Lecture notes: fitting a helical minibinder into a greasy groove with charged edges

The chemical problem here is a narrow, oily strip of protein with charges along its rim. A binder must bury greasy side chains against the strip, leave room where the two proteins come close, and match the charges at the edges. The target is a tetratricopeptide repeat protein from Asanoa ishikariensis; such repeats are pairs of helices that often serve as docking surfaces for other proteins. The binder is an 84-residue helical minibinder. All structures and binding effects below came from computation, and none was measured in the laboratory.

Target sequence: MPTSPPTKCALAAILDGLGRDDEAEQLIQEALEVFERIADHHEVAVCLHNLGSIYHRRAEPARAEPLYRRALAIKERALGPDHPELATTLTNLGTLCEQRGRAAEALVFYGRAISVLEGVVEDDHPTLTVCREQQAALSTRE
Starting binder sequence: SDEENLTEEEIEEGLEKAKRYVKDSEEYYEENGEDGDEEEAFWFMIYNIAKFLMRLLKRVEKSPKLKKKIKDFLKELEKIVKSF

The predicted pose of the binder on its target:
């Protein structure tokens, strides 16, 4: 069995894709424990994001949201508030907020995701396009 | 939107390119030994491919043929990871 944190993260992603969420969750938690102990803040944020996405798919938003917010806070501290690496976590928080009926907050997250990607990625980049479409659609309903 | 409607052929071509990349990377890793930097790069490559396949599964939810191909690729990746 894989024993290093990077190997556990790779296997967890594979198992998650195969629908084996409880095995993936366990591996991510094991990797997270090590990354926290060695203060590898970037990898902690990656683990938190991935764990949040598992709970998000399980329709457990109360568990997913604090994990995404922790991941975002760590990435912001390490990379700055405008770094493109924030985009995926921002987008997921936007989607989660929208699904929970918190449209204003969702618009803030989508707007931030657009902001960190504009001028850095091509205008037809998939994440940028999705965020713009979601932001526009939500704005016209509110 | 148009970006969510990649053709089946485009998706299959992307999967074949990803499979070739994994195979070439695995052969490089086996031929060039296991030092820490090359090992870590290999695992991050596997991780990134797994994440790509998960995103692709969402895009092809209504295509059983493509879903099976992607899941078979994930199973092959699992086999590779567990062989080490």
């Amino acid at each position: 069995m894989p024993t290093s944190p990077p190997t556990k993260c790779a296997l967890a992603a594979i198992l998650d894709g195969l629908g084996r969420d409880d095995e993936a969750e366990q591996l991510i938690q094991e990797a997270l424990e090590v990354f926290e102990r060695i203060a590898d803040h970037h990898e902690v944020a990656v683990c938190l994001h991935n764990l949040g996405s598992i709970y998000h798919r399980r329709a457990e938003p109360a568990r997913a949201e604090p994990l995404y917010r922790r991941a975002l806070a760590i990435k912001e501290r390490a990379l700055g508030p405008d770094h493109p690496e924030l985009a995926t976590t921002l987008t997921n928080l936007g989607t989660l907020c929208e699904q929970r009926g918190r449209a204003a907050e969702a618009l803030v997250f989508y707007g931030r995701a657009i902001s960190v990607l504009e001028g850095v990625v091509e205008d037809d980049h998939p994440t940028l396009t999705v965020c713009r479409e979601q932001q526009a659609a939500l704005s016209t309903r509110e | 939107s148009d970006e969510e409607n990649l053709t089946e052929e485009e998706i299959e071509e992307g999967l074949e390119k990803a499979k070739r990349y994994v195979k070439d990377s695995e052969e490089y890793y086996e031929e060039n030994g296991e030092d820490g930097d090359e090992e870590e790069a290999f695992w991050f490559m596997i991780y990134n491919i797994a994440k790509f396949l998960m995103r692709l599964l969402k895009r092809v939810e209504k295509s059983p043929k493509l879903k099976k191909k992607i899941k078979d690729f994930l199973k092959e990746l699992e086999k590779i990871v567990k062989s080490f």

The oily strip lies mostly on the target's first helix: Ala10, Leu11, Ala13, Ile14 and Leu18, with Pro6 and Thr7 at one end. Around it sit target Asp16, Arg20, Asn50 and Arg57. The binder covers this strip with its second and third helices. From helix 2, binder Trp43 lay on Pro6 and Thr7, Ile46 and Tyr47 on the alanines, Ala50 between Ala13 and Ile14, and Met54 by Asp16 and Gly17. From helix 3, binder Leu74 and Leu77 covered Ile14, Val81 and Lys82 touched Leu11, and Glu78 formed a salt bridge with Arg20. This design was the first reference; each mutant was compared with the best design so far.

The first mutant carried a single swap in the middle of helix 2, A50L. It was a far poorer predicted binder, and the reference stayed. The small Ala50 had rested against target Ala13 and Ile14; with leucine there, the model no longer placed the binder with confidence. A likely reason is size: leucine is much bulkier than alanine, and this spot may have no room for it.

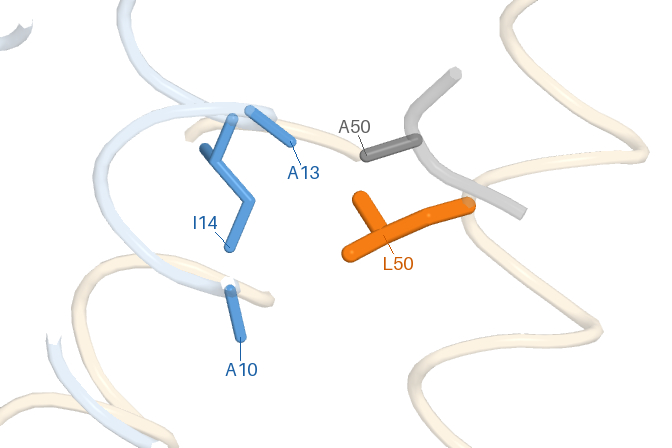
Close-up of A50L, with the old side chain gray, the new one orange and target residues Ala10, Ala13 and Ile14 blue. Dashes in these pictures mark polar contacts in a single prediction; the text follows the consensus of the predictions, so the two can differ.

The next mutant combined F44H + A50Q + E78Q. It scored far below the reference, which was kept. Binder Phe44 had made no steady contact, Ala50 had touched Ala13 and Ile14, and Glu78 had paired with target Arg20. The mutant's placement was too uncertain to read new contacts. Glutamine is both larger than alanine and uncharged, so crowding at 50 and a lost charge pair at 78 are both plausible, but the swaps cannot be separated.

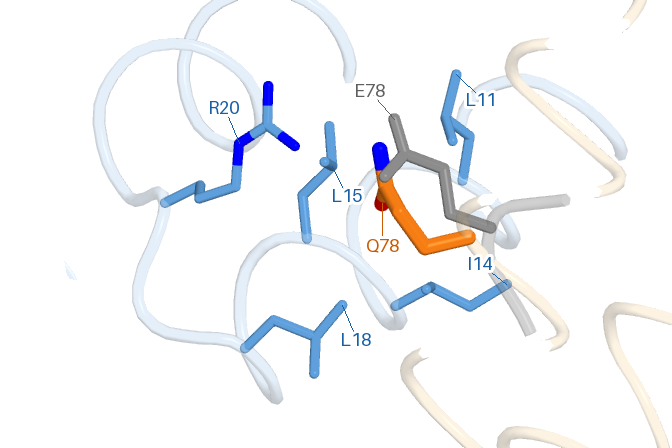
Close-up of E78Q, with target residues Leu11, Ile14, Leu15, Leu18 and Arg20.

Then came E3K + E40F + E78V. This mutant, too, was predicted to be strongly damaging, and the reference stood. Binder Glu3 had no steady partner, Glu40 only grazed target Pro6, and Glu78 held the salt bridge with Arg20. Valine cannot replace that negative charge, which may have contributed, though the three swaps came together and the model gave no reliable placement from which to judge them.

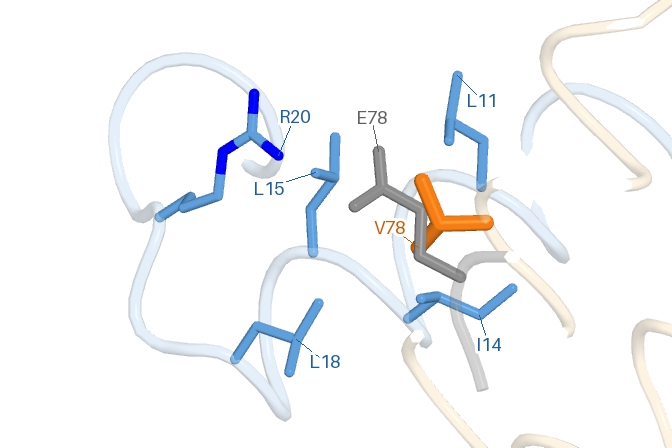
Close-up of E78V, with target residues Leu11, Ile14, Leu15, Leu18 and Arg20.

At the far end of helix 2, one mutant carried M54K alone. It was a better predicted binder and became the reference. Met54 had rested on target Asp16 and Gly17; Lys54 kept both contacts and added a salt bridge with Asp16. The new opposite-charge pair probably outweighed the cost of placing lysine near target Arg57, which is also positive.

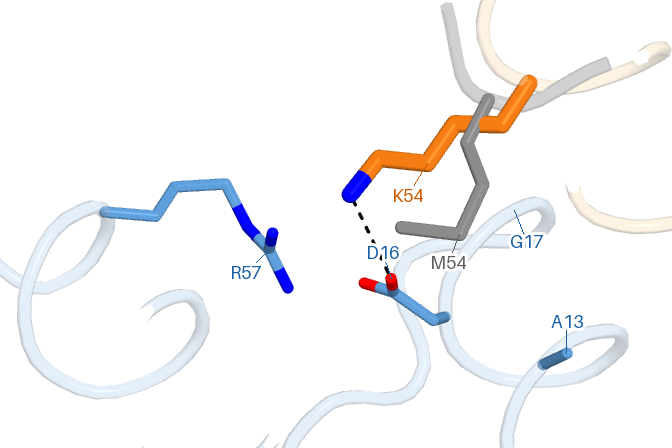
Close-up of M54K, with target residues Ala13, Asp16, Gly17 and Arg57.

At the other end of the helix, the swap was W43M. The modelled interface improved, and this mutant became the new reference. Trp43 had covered target Pro6 and Thr7; Met43 kept both and also reached Ala10. Nearby, binder Glu40 now touched Pro6 and Ile46 touched Ile14. Methionine is slimmer and more flexible than tryptophan, which may let it follow this part of the surface more closely.

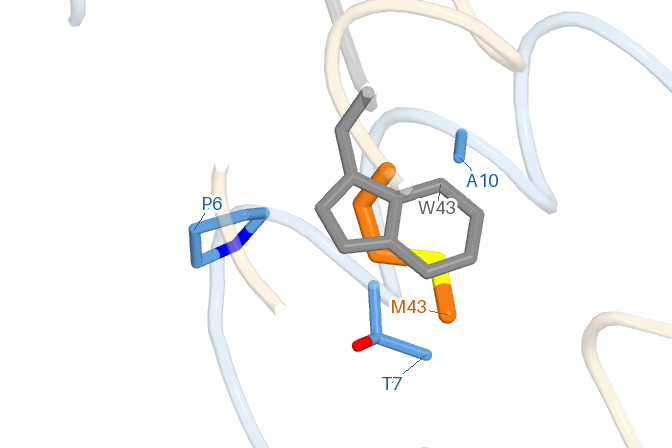
Close-up of W43M, with target residues Pro6, Thr7 and Ala10.

Three core positions changed together in M43L + A50R + L74M. The mutant scored far below the reference, which was retained. Before the swaps, Met43 touched Pro6, Thr7 and Ala10, Ala50 met Ala13 and Ile14, and Leu74 covered Ile14, Gly17 and Leu18, all on the target. Afterward the placement was unreliable. A long, charged arginine suits a tight, greasy spot poorly, so A50R is a reasonable suspect, but this mutant cannot prove it.

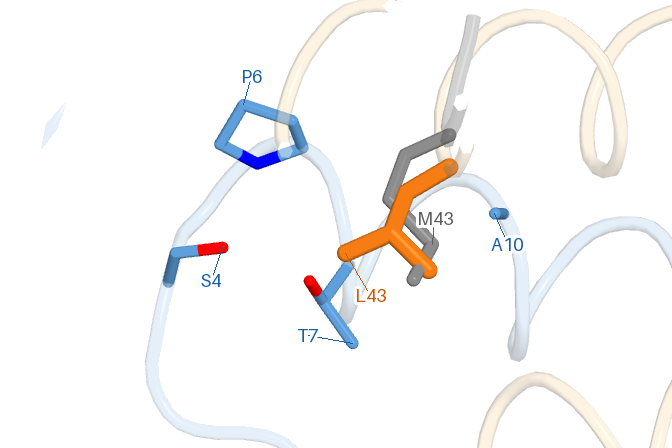
Close-up of M43L, with the mutant laid onto the earlier design's pose and target residues Ser4, Pro6, Thr7 and Ala10.

In a binder loop, the swap was E61S. It was predicted to be harmless, with no real change in score, and the reference stayed. Neither Glu61 nor Ser61 had a steady contact with the target, so a small effect is what one would expect.

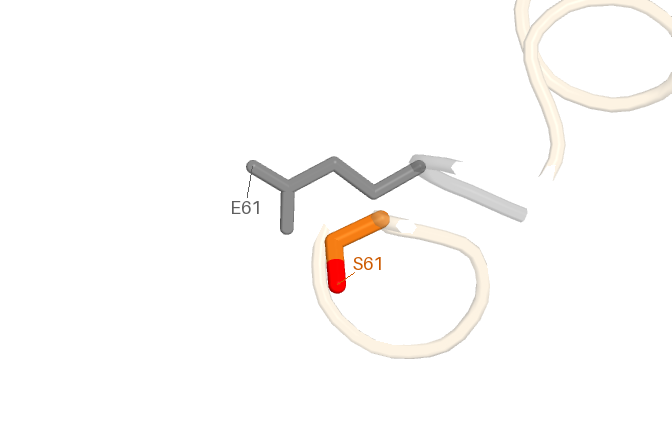
Close-up of E61S, where no target residue is close enough to be drawn.

On helix 3, L74V was tested alone. It was predicted to be severely harmful, and the reference was kept. Leu74 had covered target Ile14, Gly17 and Leu18; Val74 kept Ile14 and Leu18 but lost Gly17. Binder Ile46 also left Ile14, and Lys71 left Leu18, while Phe44 gained Pro6 and Glu78 gained Ile14. Valine is shorter than leucine and probably fills this spot less well, though the size of the drop exceeds what the contacts alone explain.

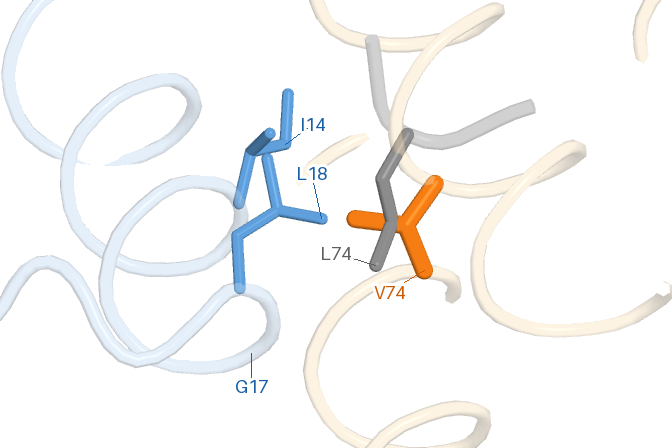
Close-up of L74V, with target residues Ile14, Gly17 and Leu18.

Near the start of the binder chain, the swap was E3V. The mutant scored level with the reference, which did not change. Glu3 had made only a marginal contact with target Asp124, and Val3 made none. Other contacts shifted: binder Met43 left Ala10, Ile46 left Ile14 and Tyr47 lost its hydrogen bond to Asn50, while Glu4 gained His125, Phe44 gained Pro6 and Tyr47 gained Phe35. These gains and losses may roughly cancel.

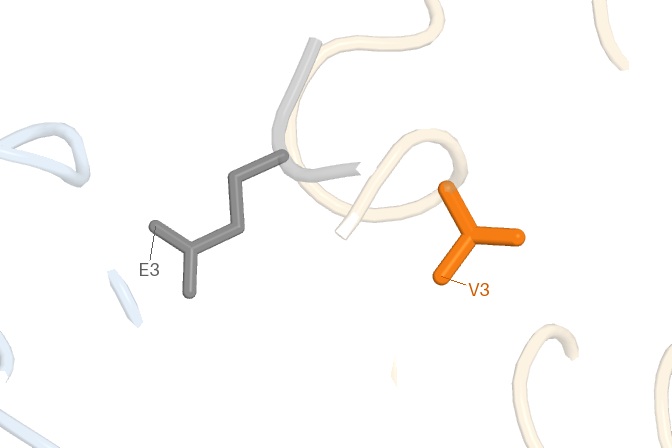
Close-up of E3V, with the old binder laid onto the new pose and no target residue close enough to be drawn.

A second combination in the core was A50L + L74Y + E78P. It was a far poorer predicted binder, so the reference stood. The old side chains had met Ala13 and Ile14 (Ala50), Ile14, Gly17 and Leu18 (Leu74), and Arg20 (Glu78) on the target; the new ones had no dependable placement. A50L had already been damaging alone, and proline tends to disrupt helices, so there are several possible causes and no way to rank them here.

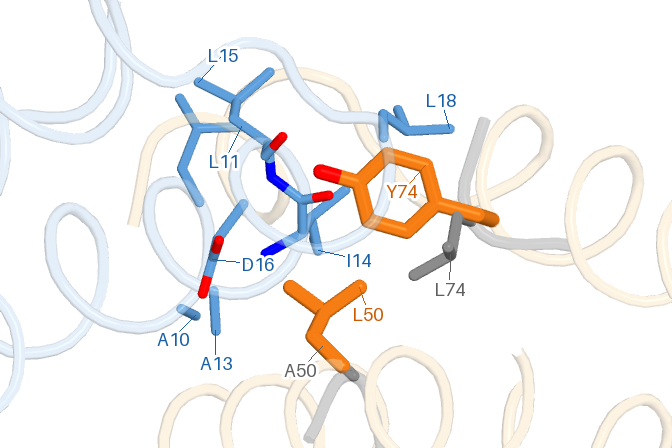
Close-up of L74Y and A50L, with the mutant laid onto the earlier design's pose and target residues Ala10, Leu11, Ala13, Ile14, Leu15, Asp16 and Leu18.

In mid-helix 2, the swap was Y47N. It was predicted to be tolerated, scoring about the same, and the reference stayed. This is surprising: Tyr47 had touched target Cys9, Ala10 and Ala13 and hydrogen-bonded to Asn50, whereas Asn47 kept only Ala10. The contacts do not explain why so little was lost.

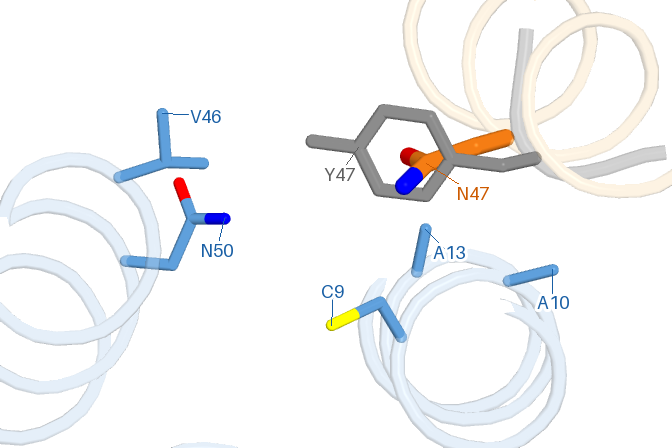
Close-up of Y47N, with target residues Cys9, Ala10, Ala13, Val46 and Asn50.

Position 3 returned with E3N. The score was essentially unchanged, and so was the reference. The faint contact between Glu3 and target Asp124 disappeared, and Asn3 made no steady one. A residue this loosely placed probably adds little.

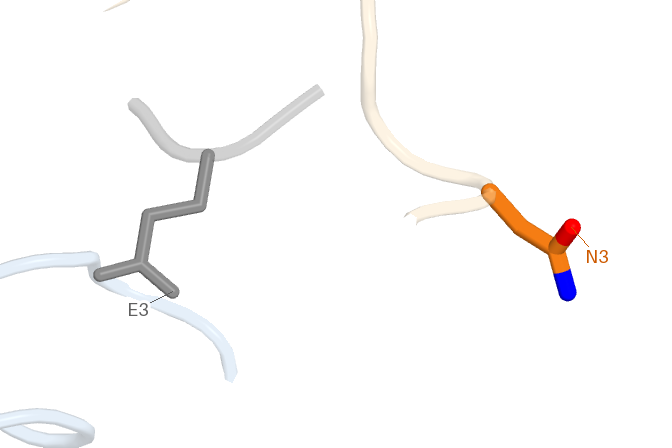
Close-up of E3N, with the old binder laid onto the new pose and no target residue close enough to be drawn.

E3K reversed the charge at the same position. It, too, was predicted to be neutral, and the reference held. Opposite charges attract, so Lys3 might have been expected to pair with target Asp124, but it found no steady contact, which may be why the charge made no difference.

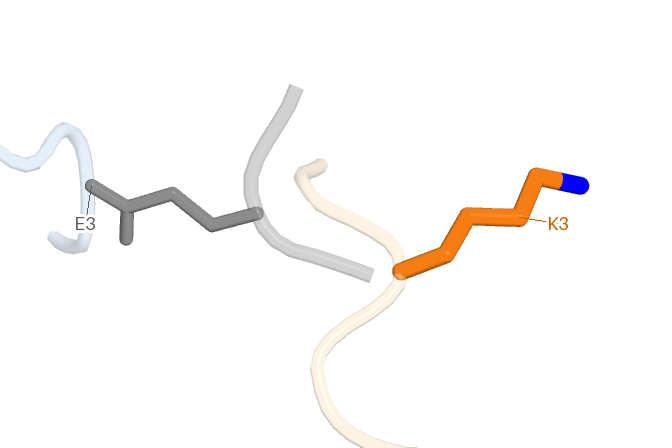
Close-up of E3K, with the old binder laid onto the new pose and no target residue close enough to be drawn.

M43L was next tried by itself. The modelled interface deteriorated, and the reference was kept. Met43 had touched target Pro6, Thr7 and Ala10; Leu43 kept the first two but lost Ala10. Binder Ile46 also left Ala10, while Val81 gained it. Leucine is greasy too, but shorter and branched, so it may not reach as far along the strip as methionine.

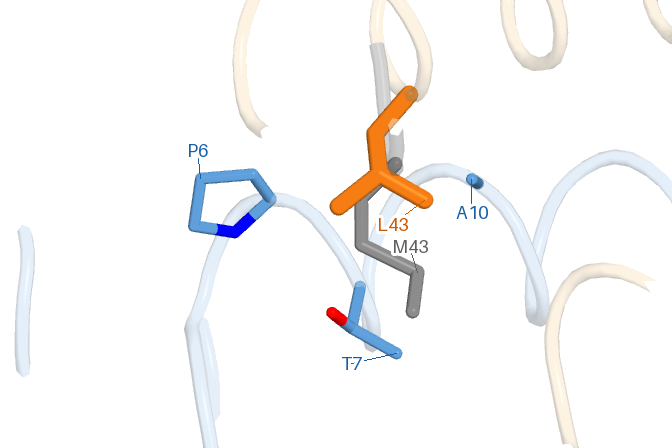
Close-up of M43L, with target residues Pro6, Thr7 and Ala10.

Another triple mutant was Y47F + L74F + E78I. It scored below the reference, which remained in place. Phe47 kept Cys9, Ala10 and Ala13 but not the hydrogen bond to Asn50; Phe74 kept Ile14, Gly17 and Leu18; Ile78 traded the Arg20 salt bridge for Leu11 and Ile14. Binder Ile46, Lys75 and Lys82 each lost a contact as well. Losing the charge pair may have hurt, but the blame cannot be assigned to one swap.

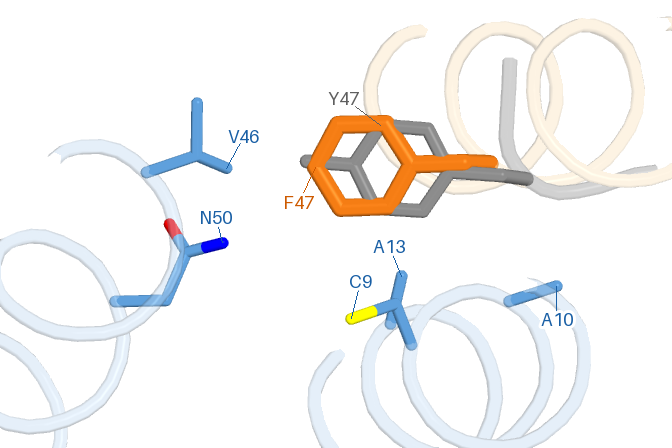
Close-up of Y47F, with target residues Cys9, Ala10, Ala13, Val46 and Asn50.

The mutant E40D + K54F + K82E changed charge at two positions and shortened an acid at the third. It was a better predicted binder and became the reference. Asp40 still touched target Pro6. Phe54 gave up the salt bridge with Asp16 but kept Asp16 and Gly17 and added Arg57. Glu82 lost Leu11 but removed a lysine from beside positive Arg20. An aromatic ring can sit favorably against arginine, and less repulsion near Arg20 should help, yet the gain belongs to the three swaps together.

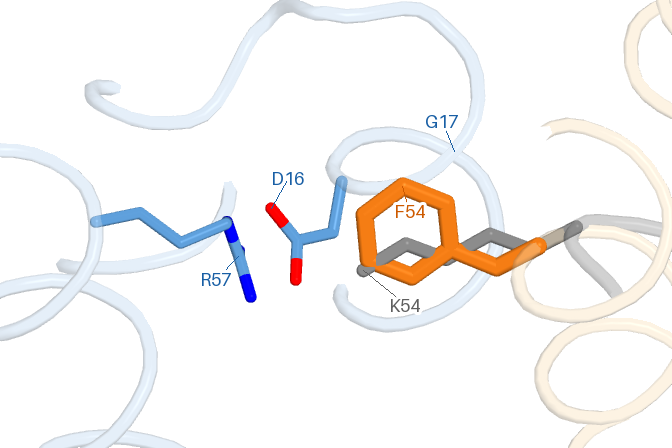
Close-up of K54F, with target residues Asp16, Gly17 and Arg57.

That mutant was the best design overall, predicted to bind far better than the start. It differs from it by E40D, W43M, M54F and K82E.

Final binder sequence: SDEENLTEEEIEEGLEKAKRYVKDSEEYYEENGEDGDEEDAFMFMIYNIAKFLFRLLKRVEKSPKLKKKIKDFLKELEKIVESF

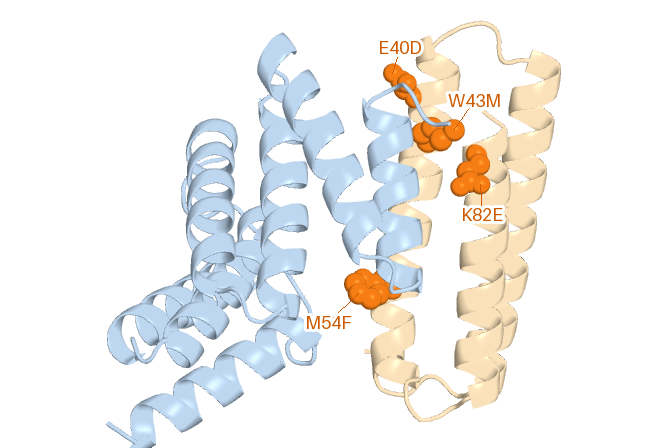
The whole final complex, with the target pale blue, the binder pale orange and the side chains that differ from the start shown as orange spheres.

What does this target want from a binder? The predictions favor a small residue at 50, against Ala13 and Ile14: leucine alone was very damaging, and every mutant with a larger side chain there fared far worse. They favor leucine at 74, over Ile14, Gly17 and Leu18; valine alone was very harmful, and methionine, tyrosine and phenylalanine appeared only in poorer combinations. At 43, a long, flexible, greasy methionine is preferred to tryptophan or leucine.

At 54, beside Asp16 and Arg57, lysine improved on methionine, and phenylalanine did well in a combination. Keeping Glu78 opposite Arg20 looks prudent, since every mutant that lost it scored lower, but never as a lone swap. Glutamate at 82 may also suit that positive corner, with the same caution. Position 47 is more forgiving than its contacts suggest, while positions 3 and 61 carry little of the predicted interface. Above all, avoid bulk at 50 and a shortened side chain at 74.